# Designing a minibinder for an Armatimonas protein

The binder covers a stretch of helical surface and the adjoining C-terminal tail of its target, a putative transcriptional regulator from Armatimonas. Leucines and valines lie among charged residues along this surface. The 79-residue binder meets it with its third and fourth helices.

Target sequence, possibly a single domain: MNISLDPPTQRRLEALAKKQNRPTEEVAAALMAAALFREPVQDRESELLHVISEGLPETLWARKAELDTRAESATLTPDQYQERLELLTQIERWQVARLEAVVELAQLREETPASVMQTLGILPL

Starting binder: DFLDELEEAARDFLDAEFDDVFEEIFDIVKEDPYLFWLFILLVARRRRRNGDDDDDDDELLLAIERLYDAVRRVRRRRR

Co-folded model of the target and the binder:
């Protein structure tokens, strides 16, 4: 396959190949592969950090605290009891997704999940 | 070693043996408090493997909340 490059691009490619002591065609192929199929580890690490950093809305936490107080004083209405279960479901799903991301990030970094949690500021219980 | 103990605890928790699991989890968390989070993950993973059972989800969620509160109270207590 022949690809036409403008002269400045050709010169930069040739300079890079010379710096790396590699054939120009090999360096071009590597750059195209990197551009088309970005390094999975770096992309995956960014995705995992995004998942871990996502929080639940402050309004959800405030509502949970209110319902927890009513649960402790046995003043939940049936509708409030069901609402609390729905919040607990959302929180559990969020916690699991975050913990899955922590475990995978630990594997990518070759560390323990506890070490990752400490680095990210996730406190132990 | 702790991983095997956590897997057994997760199995017992899903079998609704909550009192026995509470004792076991307190012993494990004393060694490494981050293991509580791993336990939560293992319970969720095992539940997914067994398939969802709608009748048990509410009781399980409430049991997790009780366990969380109990562990937090013990760790926050001053001696």
């Amino acid at each position: 396959m022949n690809i036409s490059l403008d002269p400045p691009t050709q010169r930069r490619l040739e300079a890079l190949a010379k710096k790396q002591n590699r054939p120009t065609e090999e360096v071009a192929a590597a750059l195209m592969a990197a551009a088309l199929f970005r390094e999975p580890v770096q992309d995956r690490e960014s995705e995992l950090l995004h998942v871990i950093s996502e929080g639940l809305p402050e309004t959800l936490w405030a509502r949970k605290a209110e319902l927890d107080t009513r649960a402790e004083s046995a003043t939940l209405t049936p509708d409030q009891y069901q609402e609390r279960l729905e919040l607990l479901t959302q929180i559990e799903r969020w916690q699991v997704a975050r913990l899955e991301a922590v475990v995978e990030l630990a594997q990518l970094r070759e560390e323990t999940p506890a070490s990752v949690m400490q680095t990210l500021g996730i406190l132990p219980l | 070693d702790f991983l095997d103990e956590l897997e057994e605890a997760a199995r017992d928790f899903l079998d609704a043996e909550f009192d026995d699991v509470f004792e076991e989890i307190f012993d494990i968390v004393k060694e490494d408090p981050y293991l509580f989070w791993l336990f939560i993950l293992l319970v969720a993973r095992r539940r997914r493997r067994n398939g969802d059972d709608d009748d048990d989800d509410d009781e399980l969620l409430l049991a997790i909340e009780r366990l969380y509160d109990a562990v937090r109270r013990v760790r926050r207590r001053r001696r």

All structures and binding outcomes here come from computation, and none from measurement. Each step makes one or more substitutions in the reference, meaning the best binder so far, and is judged against it.

## Step 1

Problem: What does p.Arg46Glu/p.Arg75Leu/p.Arg77Ala do to the starting binder?

Solution: Predicted affinity rises, and this variant becomes the reference. Positions 46 and 77 have no lasting target contact before or after. Leu75 gives up the arginine's hydrogen bond to the backbone of target Leu125 but still rests against that residue, a natural pairing of nonpolar side chains. No single substitution can take the credit.

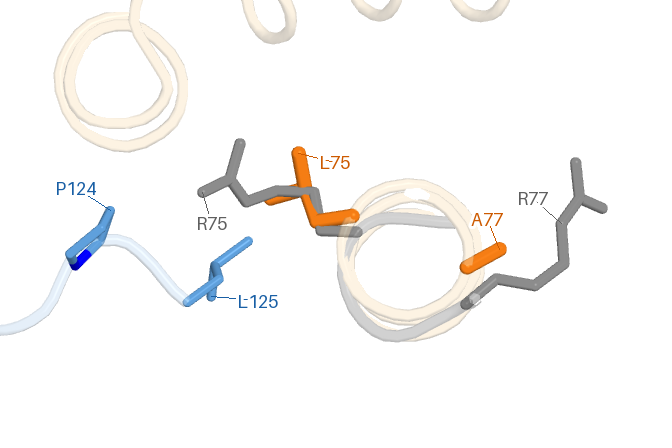
Substitutions p.Arg75Leu/p.Arg77Ala near target Pro124 and Leu125, with old side chains gray, new ones orange and target residues blue. Here and below, any dashes link polar atoms that lie close in one sampled model; the text follows the consensus of the predictions, so the two can differ.

## Step 2

Problem: How does p.Glu65Asn, in helix 4, fare?

Solution: It ranks far worse. Glu65 forms a salt bridge with target Lys64, despite lying near the like charge of target Asp68. Neutral asparagine keeps only the packing on target Leu88. Binder Trp37 also loses its backbone hydrogen bond to target Leu123, and a new bridge from binder Arg47 to target Glu92 apparently cannot compensate.

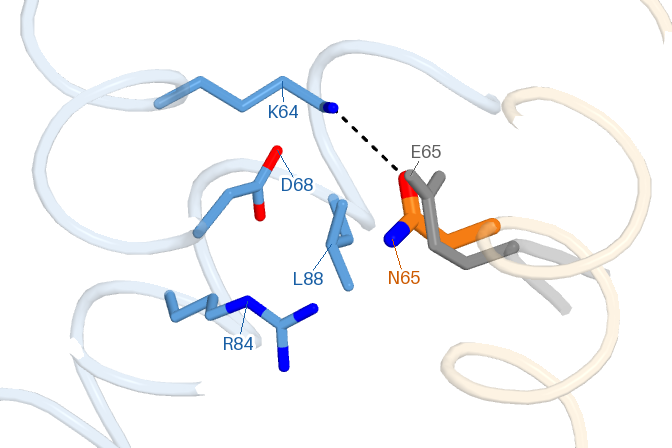
Substitution p.Glu65Asn with target Lys64, Asp68, Arg84 and Leu88.

## Step 3

Problem: What follows from p.Pro33Val, early in helix 3?

Solution: Predicted affinity falls sharply. Pro33 lies against target Pro124, whereas the valine variant cannot be placed reliably on the target. Proline's rigid ring may help shape the start of the helix where it meets the tail.

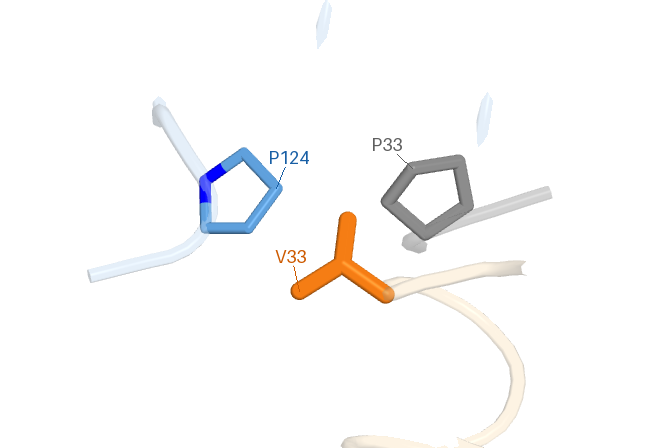
Substitution p.Pro33Val beside target Pro124.

## Step 4

Problem: What is the effect of p.Phe36His, in helix 3?

Solution: The variant is a much poorer predicted binder. Phe36 offers a nonpolar ring to target Leu125, and with histidine the binding arrangement becomes uncertain. A smaller, more polar ring is probably a weaker partner for leucine.

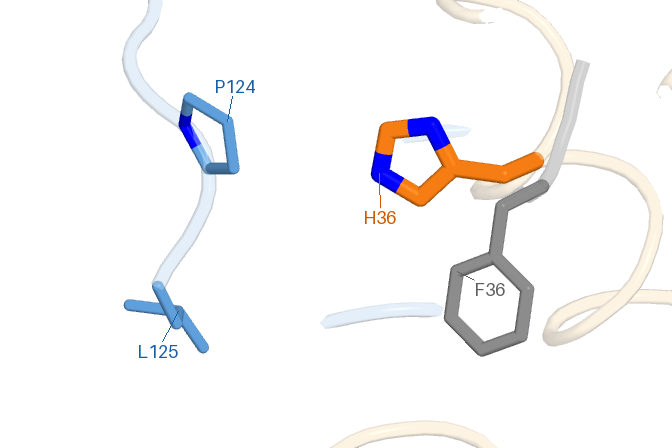
Substitution p.Phe36His with target Pro124 and Leu125.

## Step 5

Problem: How does the loop substitution p.Asp52Glu compare?

Solution: It is far inferior by the score. Neither acid holds a contact with the target, although binder Ile40 loses its packing on target Leu99. The contacts do not explain why one extra methylene costs so much.

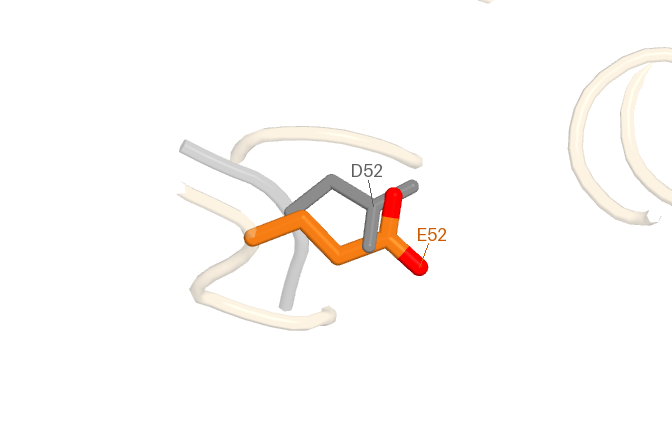
Substitution p.Asp52Glu, with no target residue near enough to draw.

## Step 6

Problem: What happens with p.Arg45Gln, in helix 3?

Solution: Predicted affinity falls. Arg45 pairs with the negative charge of target Glu100, while the shorter, neutral glutamine finds no steady partner. The hydrogen bond from binder Trp37 to target Leu123 disappears too. Polarity alone seems a poor replacement for the salt bridge.

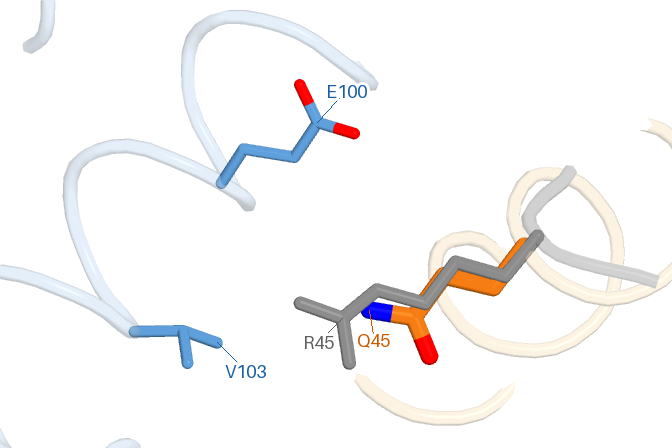
Substitution p.Arg45Gln with target Glu100 and Val103.

## Step 7

Problem: Where does p.Glu65Thr leave the design?

Solution: It ranks far worse, and no dependable complex emerges. Threonine lacks the charge that glutamate presents to target Lys64, as well as the length it lays along Leu88. As with asparagine, losing the salt bridge is a likely cause.

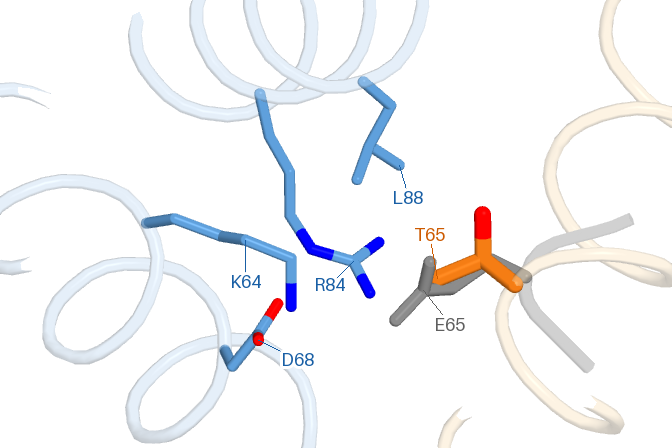
Substitution p.Glu65Thr with target Lys64, Asp68, Arg84 and Leu88.

## Step 8

Problem: What comes of p.Leu41Trp/p.Asp55Asn/p.Glu65Arg, across helices 3 and 4?

Solution: The combination is computed to be strongly unfavorable, and its position on the target is unresolved. Leu41 sits against target Leu99 and Glu100, where tryptophan may be too bulky. Arginine at 65 would bring a positive charge toward target Lys64. Asp55 has no regular contact to lose. The individual effects cannot be separated.

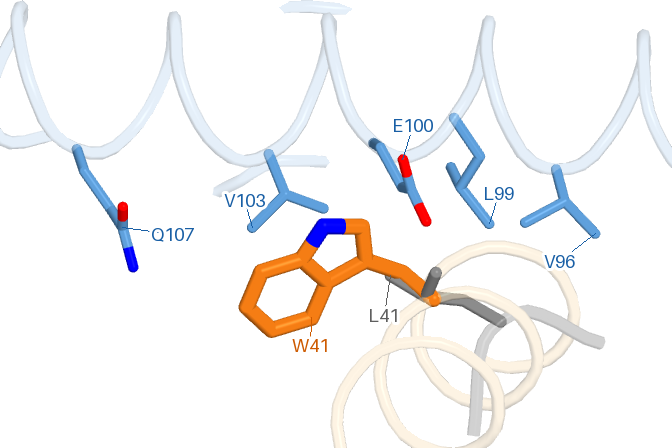
Substitution p.Leu41Trp with target Val96, Leu99, Glu100 and Val103.

## Step 9

Problem: How does the binder respond to p.Arg45Ala?

Solution: Predicted affinity falls steeply, with no trustworthy placement of the binder. Alanine suits a helix, but its methyl group cannot replace arginine's salt bridge to target Glu100. The drop exceeds that for glutamine, perhaps because length and polarity go along with the charge.

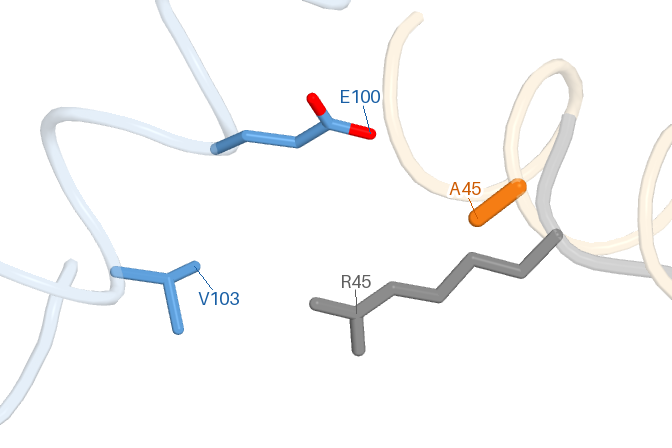
Substitution p.Arg45Ala with target Glu100 and Val103.

## Step 10

Problem: What does p.Glu24Lys/p.Ile40Ser/p.Asp55Glu yield?

Solution: It yields a much poorer predicted binder, whose contacts cannot be read with confidence. Of the original residues, only Ile40 steadily touches the target, at Leu99. Small, polar serine would cover that leucine poorly, though the charge reversal in helix 2 or the longer acid at 55 may also contribute.

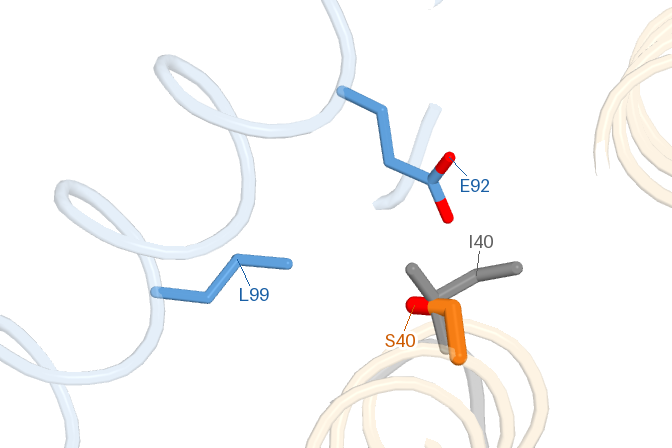
Substitution p.Ile40Ser with target Glu92 and Leu99.

## Step 11

Problem: How does p.Ala44Met/p.Asp55Lys/p.Leu61Ile compare with the reference?

Solution: It is inferior by the score. Methionine meets target Val96, as alanine does, and position 55 still has no steady partner. At 61, branched isoleucine keeps target Glu92 but trades Thr89 for Leu88. Binder Asp56 gains a salt bridge with target Arg93. Altered packing may outweigh that gain, but the responsible substitution is unknown.

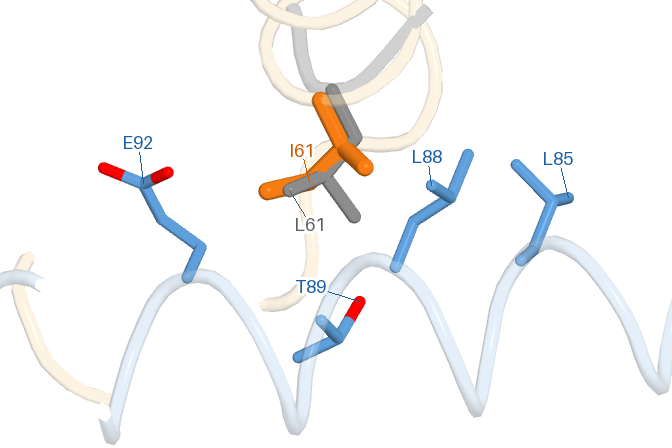
Substitution p.Leu61Ile with target Leu85, Leu88, Thr89 and Glu92.

## Step 12

Problem: What is the result of p.Ile64Leu, in helix 4?

Solution: The variant is a better predicted binder and becomes the reference. Isoleucine only grazes target Glu92, whereas leucine settles against it, and binder Tyr68 gains a hydrogen bond to the same glutamate. Leucine branches farther from the backbone, which may improve both its fit here and the stability of the helix.

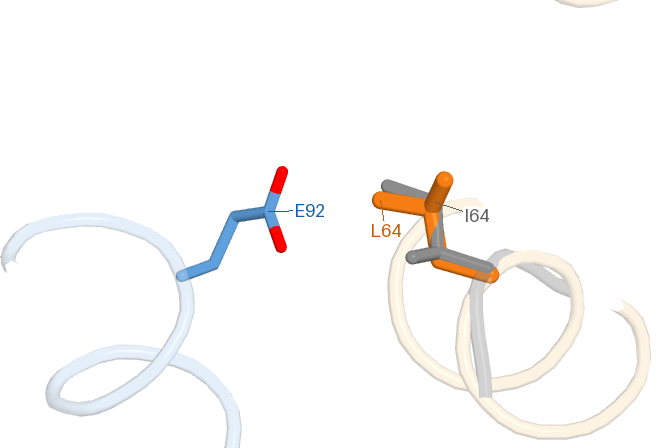
Substitution p.Ile64Leu beside target Glu92.

## Step 13

Problem: What follows from p.Ile40Gln/p.Asp58Tyr/p.Val71Met?

Solution: The design ranks far worse and has no well-defined bound arrangement. The original residues each lie on a target leucine: Ile40 on Leu99, Asp58 on Leu85 and Val71 on Leu125. Added polarity at 40 or added bulk at 58 and 71 could disturb the fit, but none is tested alone.

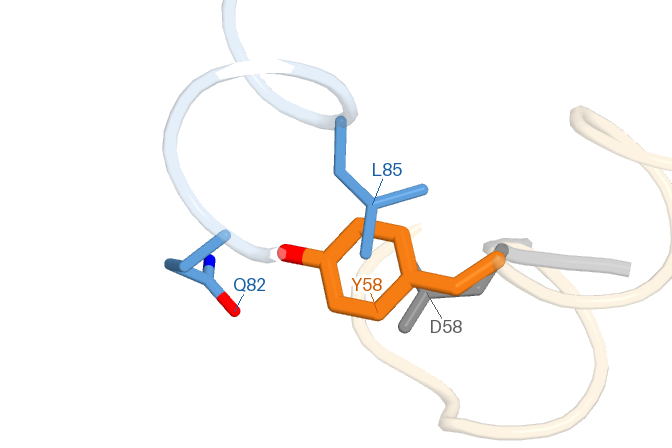
Substitution p.Asp58Tyr with target Gln82 and Leu85.

## Step 14

Problem: What does p.Leu41Pro do in the middle of helix 3?

Solution: It is computed to be highly unfavorable, leaving the complex uncertain. In the reference, Leu41 nestles against target Leu99, Glu100 and Val103. Proline has less reach and cannot donate a backbone hydrogen bond, so it probably disrupts both the packing and the helix.

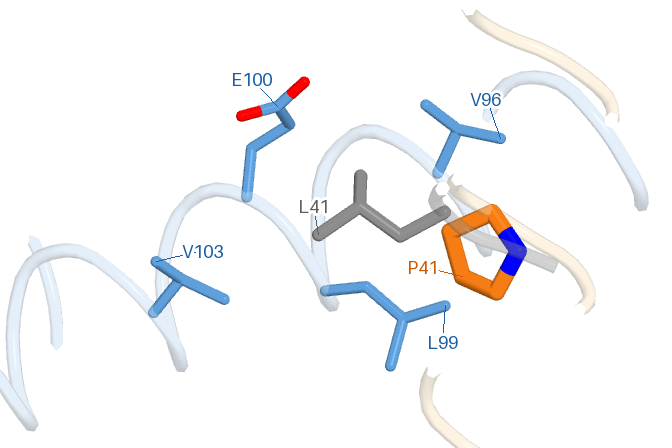
Substitution p.Leu41Pro laid onto the earlier design's pose, with target Val96, Leu99, Glu100 and Val103.

## Step 15

Problem: How does p.Tyr68Phe, in helix 4, fare?

Solution: Predicted affinity falls. Removing the hydroxyl removes the hydrogen bond to target Glu92, and binder Leu64 also loses touch with that residue. The ring stays on target Leu125 and picks up Gln95, while binder Arg47 bridges to Glu92. A wholly nonpolar side chain may be less suited to these partly charged surroundings.

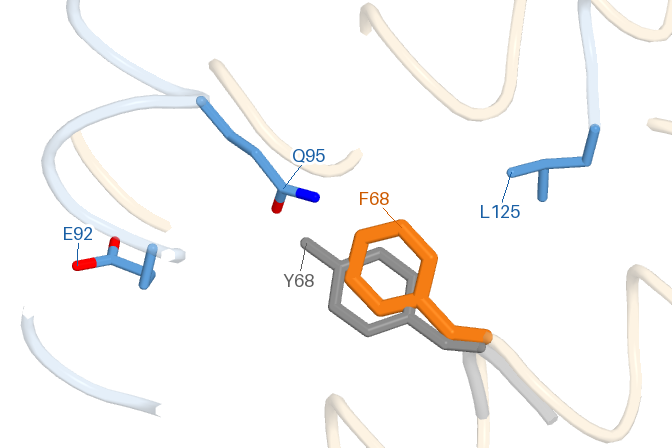
Substitution p.Tyr68Phe with target Glu92, Gln95 and Leu125.

## Step 16

Problem: How does p.Tyr68Arg fare at the same position?

Solution: Predicted affinity rises, making this the reference. Arginine keeps the packing on target Leu125, but loses the hydrogen bond to Glu92 and approaches the like charge of target Lys64. That bond is therefore dispensable.

Elsewhere, binder Tyr34 gains target Ile122 and Leu123, and binder Trp37 gains Pro124. Binder Pro33, Leu64 and Leu75 lose their contacts with target Pro124, Glu92 and Leu125, respectively. The benefit may come from the tail resettling against the aromatic rings.

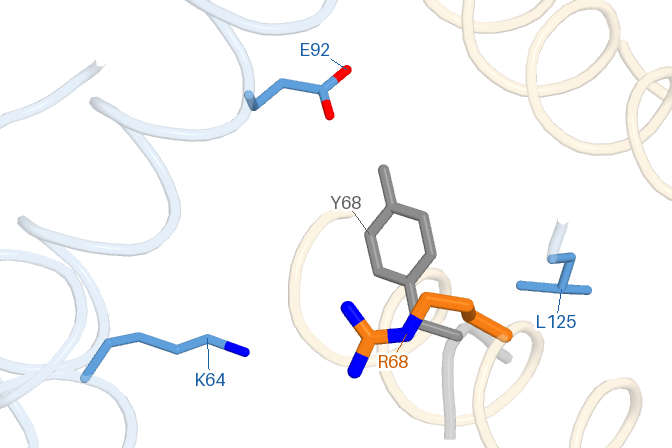
Substitution p.Tyr68Arg with target Lys64, Glu92 and Leu125.

## Step 17

Problem: What is the effect of p.Leu14Val, in helix 1?

Solution: The variant ranks worse. Neither side chain engages the target, so the effect is presumably indirect, perhaps through the binder's fold. Binder Arg68 gains bonds to target Glu92 and Gln95, and Pro33 regains Pro124. However, binder Tyr34 loses target Ile122, Trp37 loses Pro124, and Arg47 loses its bridge to Glu92.

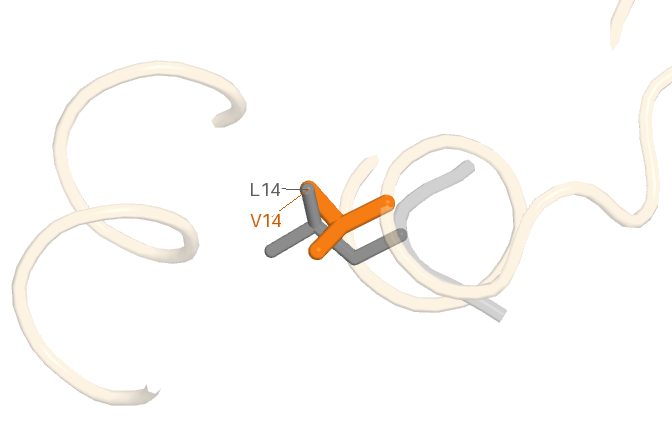
Substitution p.Leu14Val, with no target residue close enough to show.

## Step 18

Problem: What does p.Glu65Asn do now that the reference carries Leu64 and Arg68?

Solution: It again gives a poorer predicted binder, by a smaller margin than in step 2. Asparagine still touches target Leu88 but forfeits the salt bridge to Lys64, and the bridge from binder Arg47 to target Glu92 also goes. Relief from repulsion by target Asp68 does not appear to repay these losses.

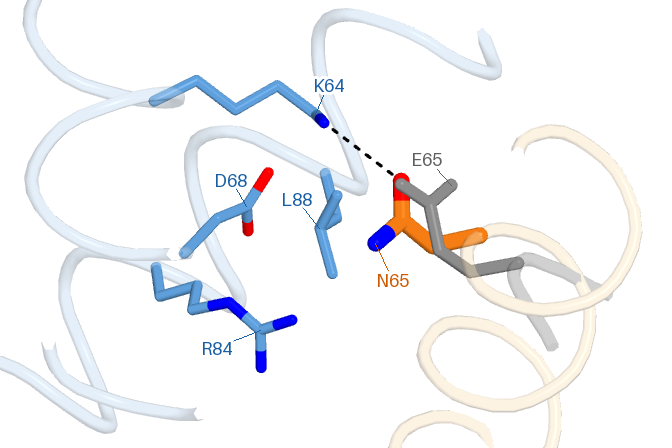
Substitution p.Glu65Asn among target Lys64, Asp68, Arg84 and Leu88.

## Step 19

Problem: What happens with p.Arg45His?

Solution: The substitution is computed to be very unfavorable. Histidine, shorter and mostly neutral, does not maintain the salt bridge to target Glu100. Binder Tyr34 loses target Ile122, and Trp37 loses both Gln95 and its hydrogen bond to Leu123, although binder Arg68 gains a hydrogen bond to Gln95. Like glutamine and alanine, histidine points to a need for a long, positive side chain.

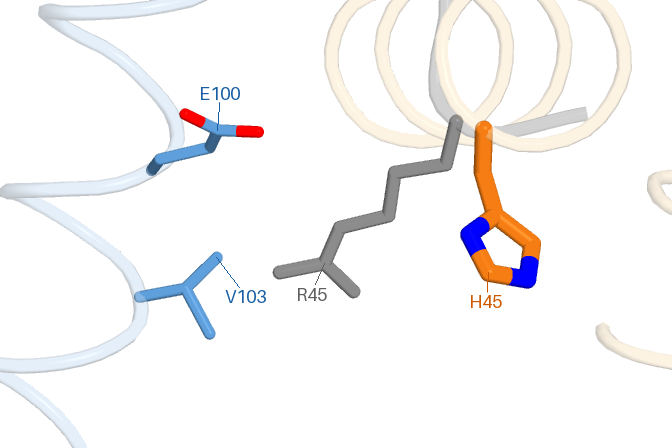
Substitution p.Arg45His with target Glu100 and Val103.

## The resulting binder

The best design is the reference from step 16, which carries p.Arg46Glu/p.Ile64Leu/p.Tyr68Arg/p.Arg75Leu/p.Arg77Ala. It ranks far better than the starting binder, and its interface is predicted with confidence.

Final binder: DFLDELEEAARDFLDAEFDDVFEEIFDIVKEDPYLFWLFILLVARERRRNGDDDDDDDELLLALERLRDAVRRVLRARR

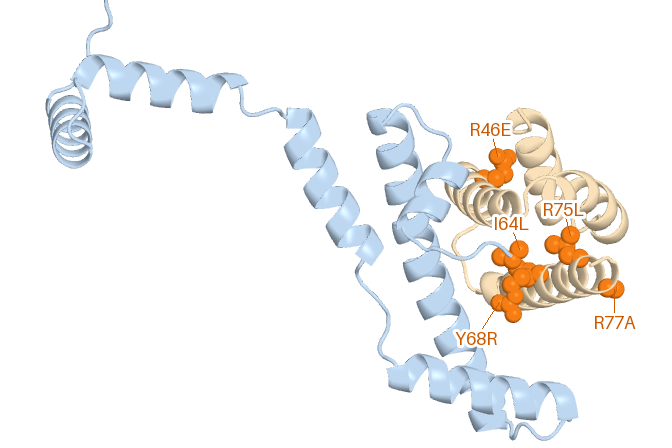
The final complex, with the target pale blue, the binder pale orange and side chains that differ from the start as orange spheres.

## What this target wants

The predictions favor aromatic and nonpolar cover for the target's tail. Binder Tyr34 and Trp37 lie along it and hydrogen-bond to the backbone of Ile122 and Leu123, respectively, though neither is varied here. Binder Phe36, Arg68, Val71 and Arg72 surround target Leu125. At 68, arginine ranks above tyrosine, and tyrosine above phenylalanine.

On the target's helices, the favored design places nonpolar Ile40, Leu41 and Ala44 over the patch formed by target Val96, Leu99 and Val103. Binder Leu61 and Leu62 cover the stretch from target Leu85 to Glu92, and leucine is preferred to isoleucine at binder position 64.

The predictions also favor complementary charges, especially binder Arg45 facing target Glu100 and binder Glu65 facing target Lys64. Binder Arg48 and Arg47 add salt bridges to target Glu100 and Glu92.

They argue against short, neutral replacements at 45 or 65, proline at 41, histidine at 36 and valine at 33. Polar residues at 40 are suspect, but appear only in combinations. Even binder Leu14 and Asp52, which make no steady target contact, are best left as they are, since conservative substitutions at either lower predicted affinity.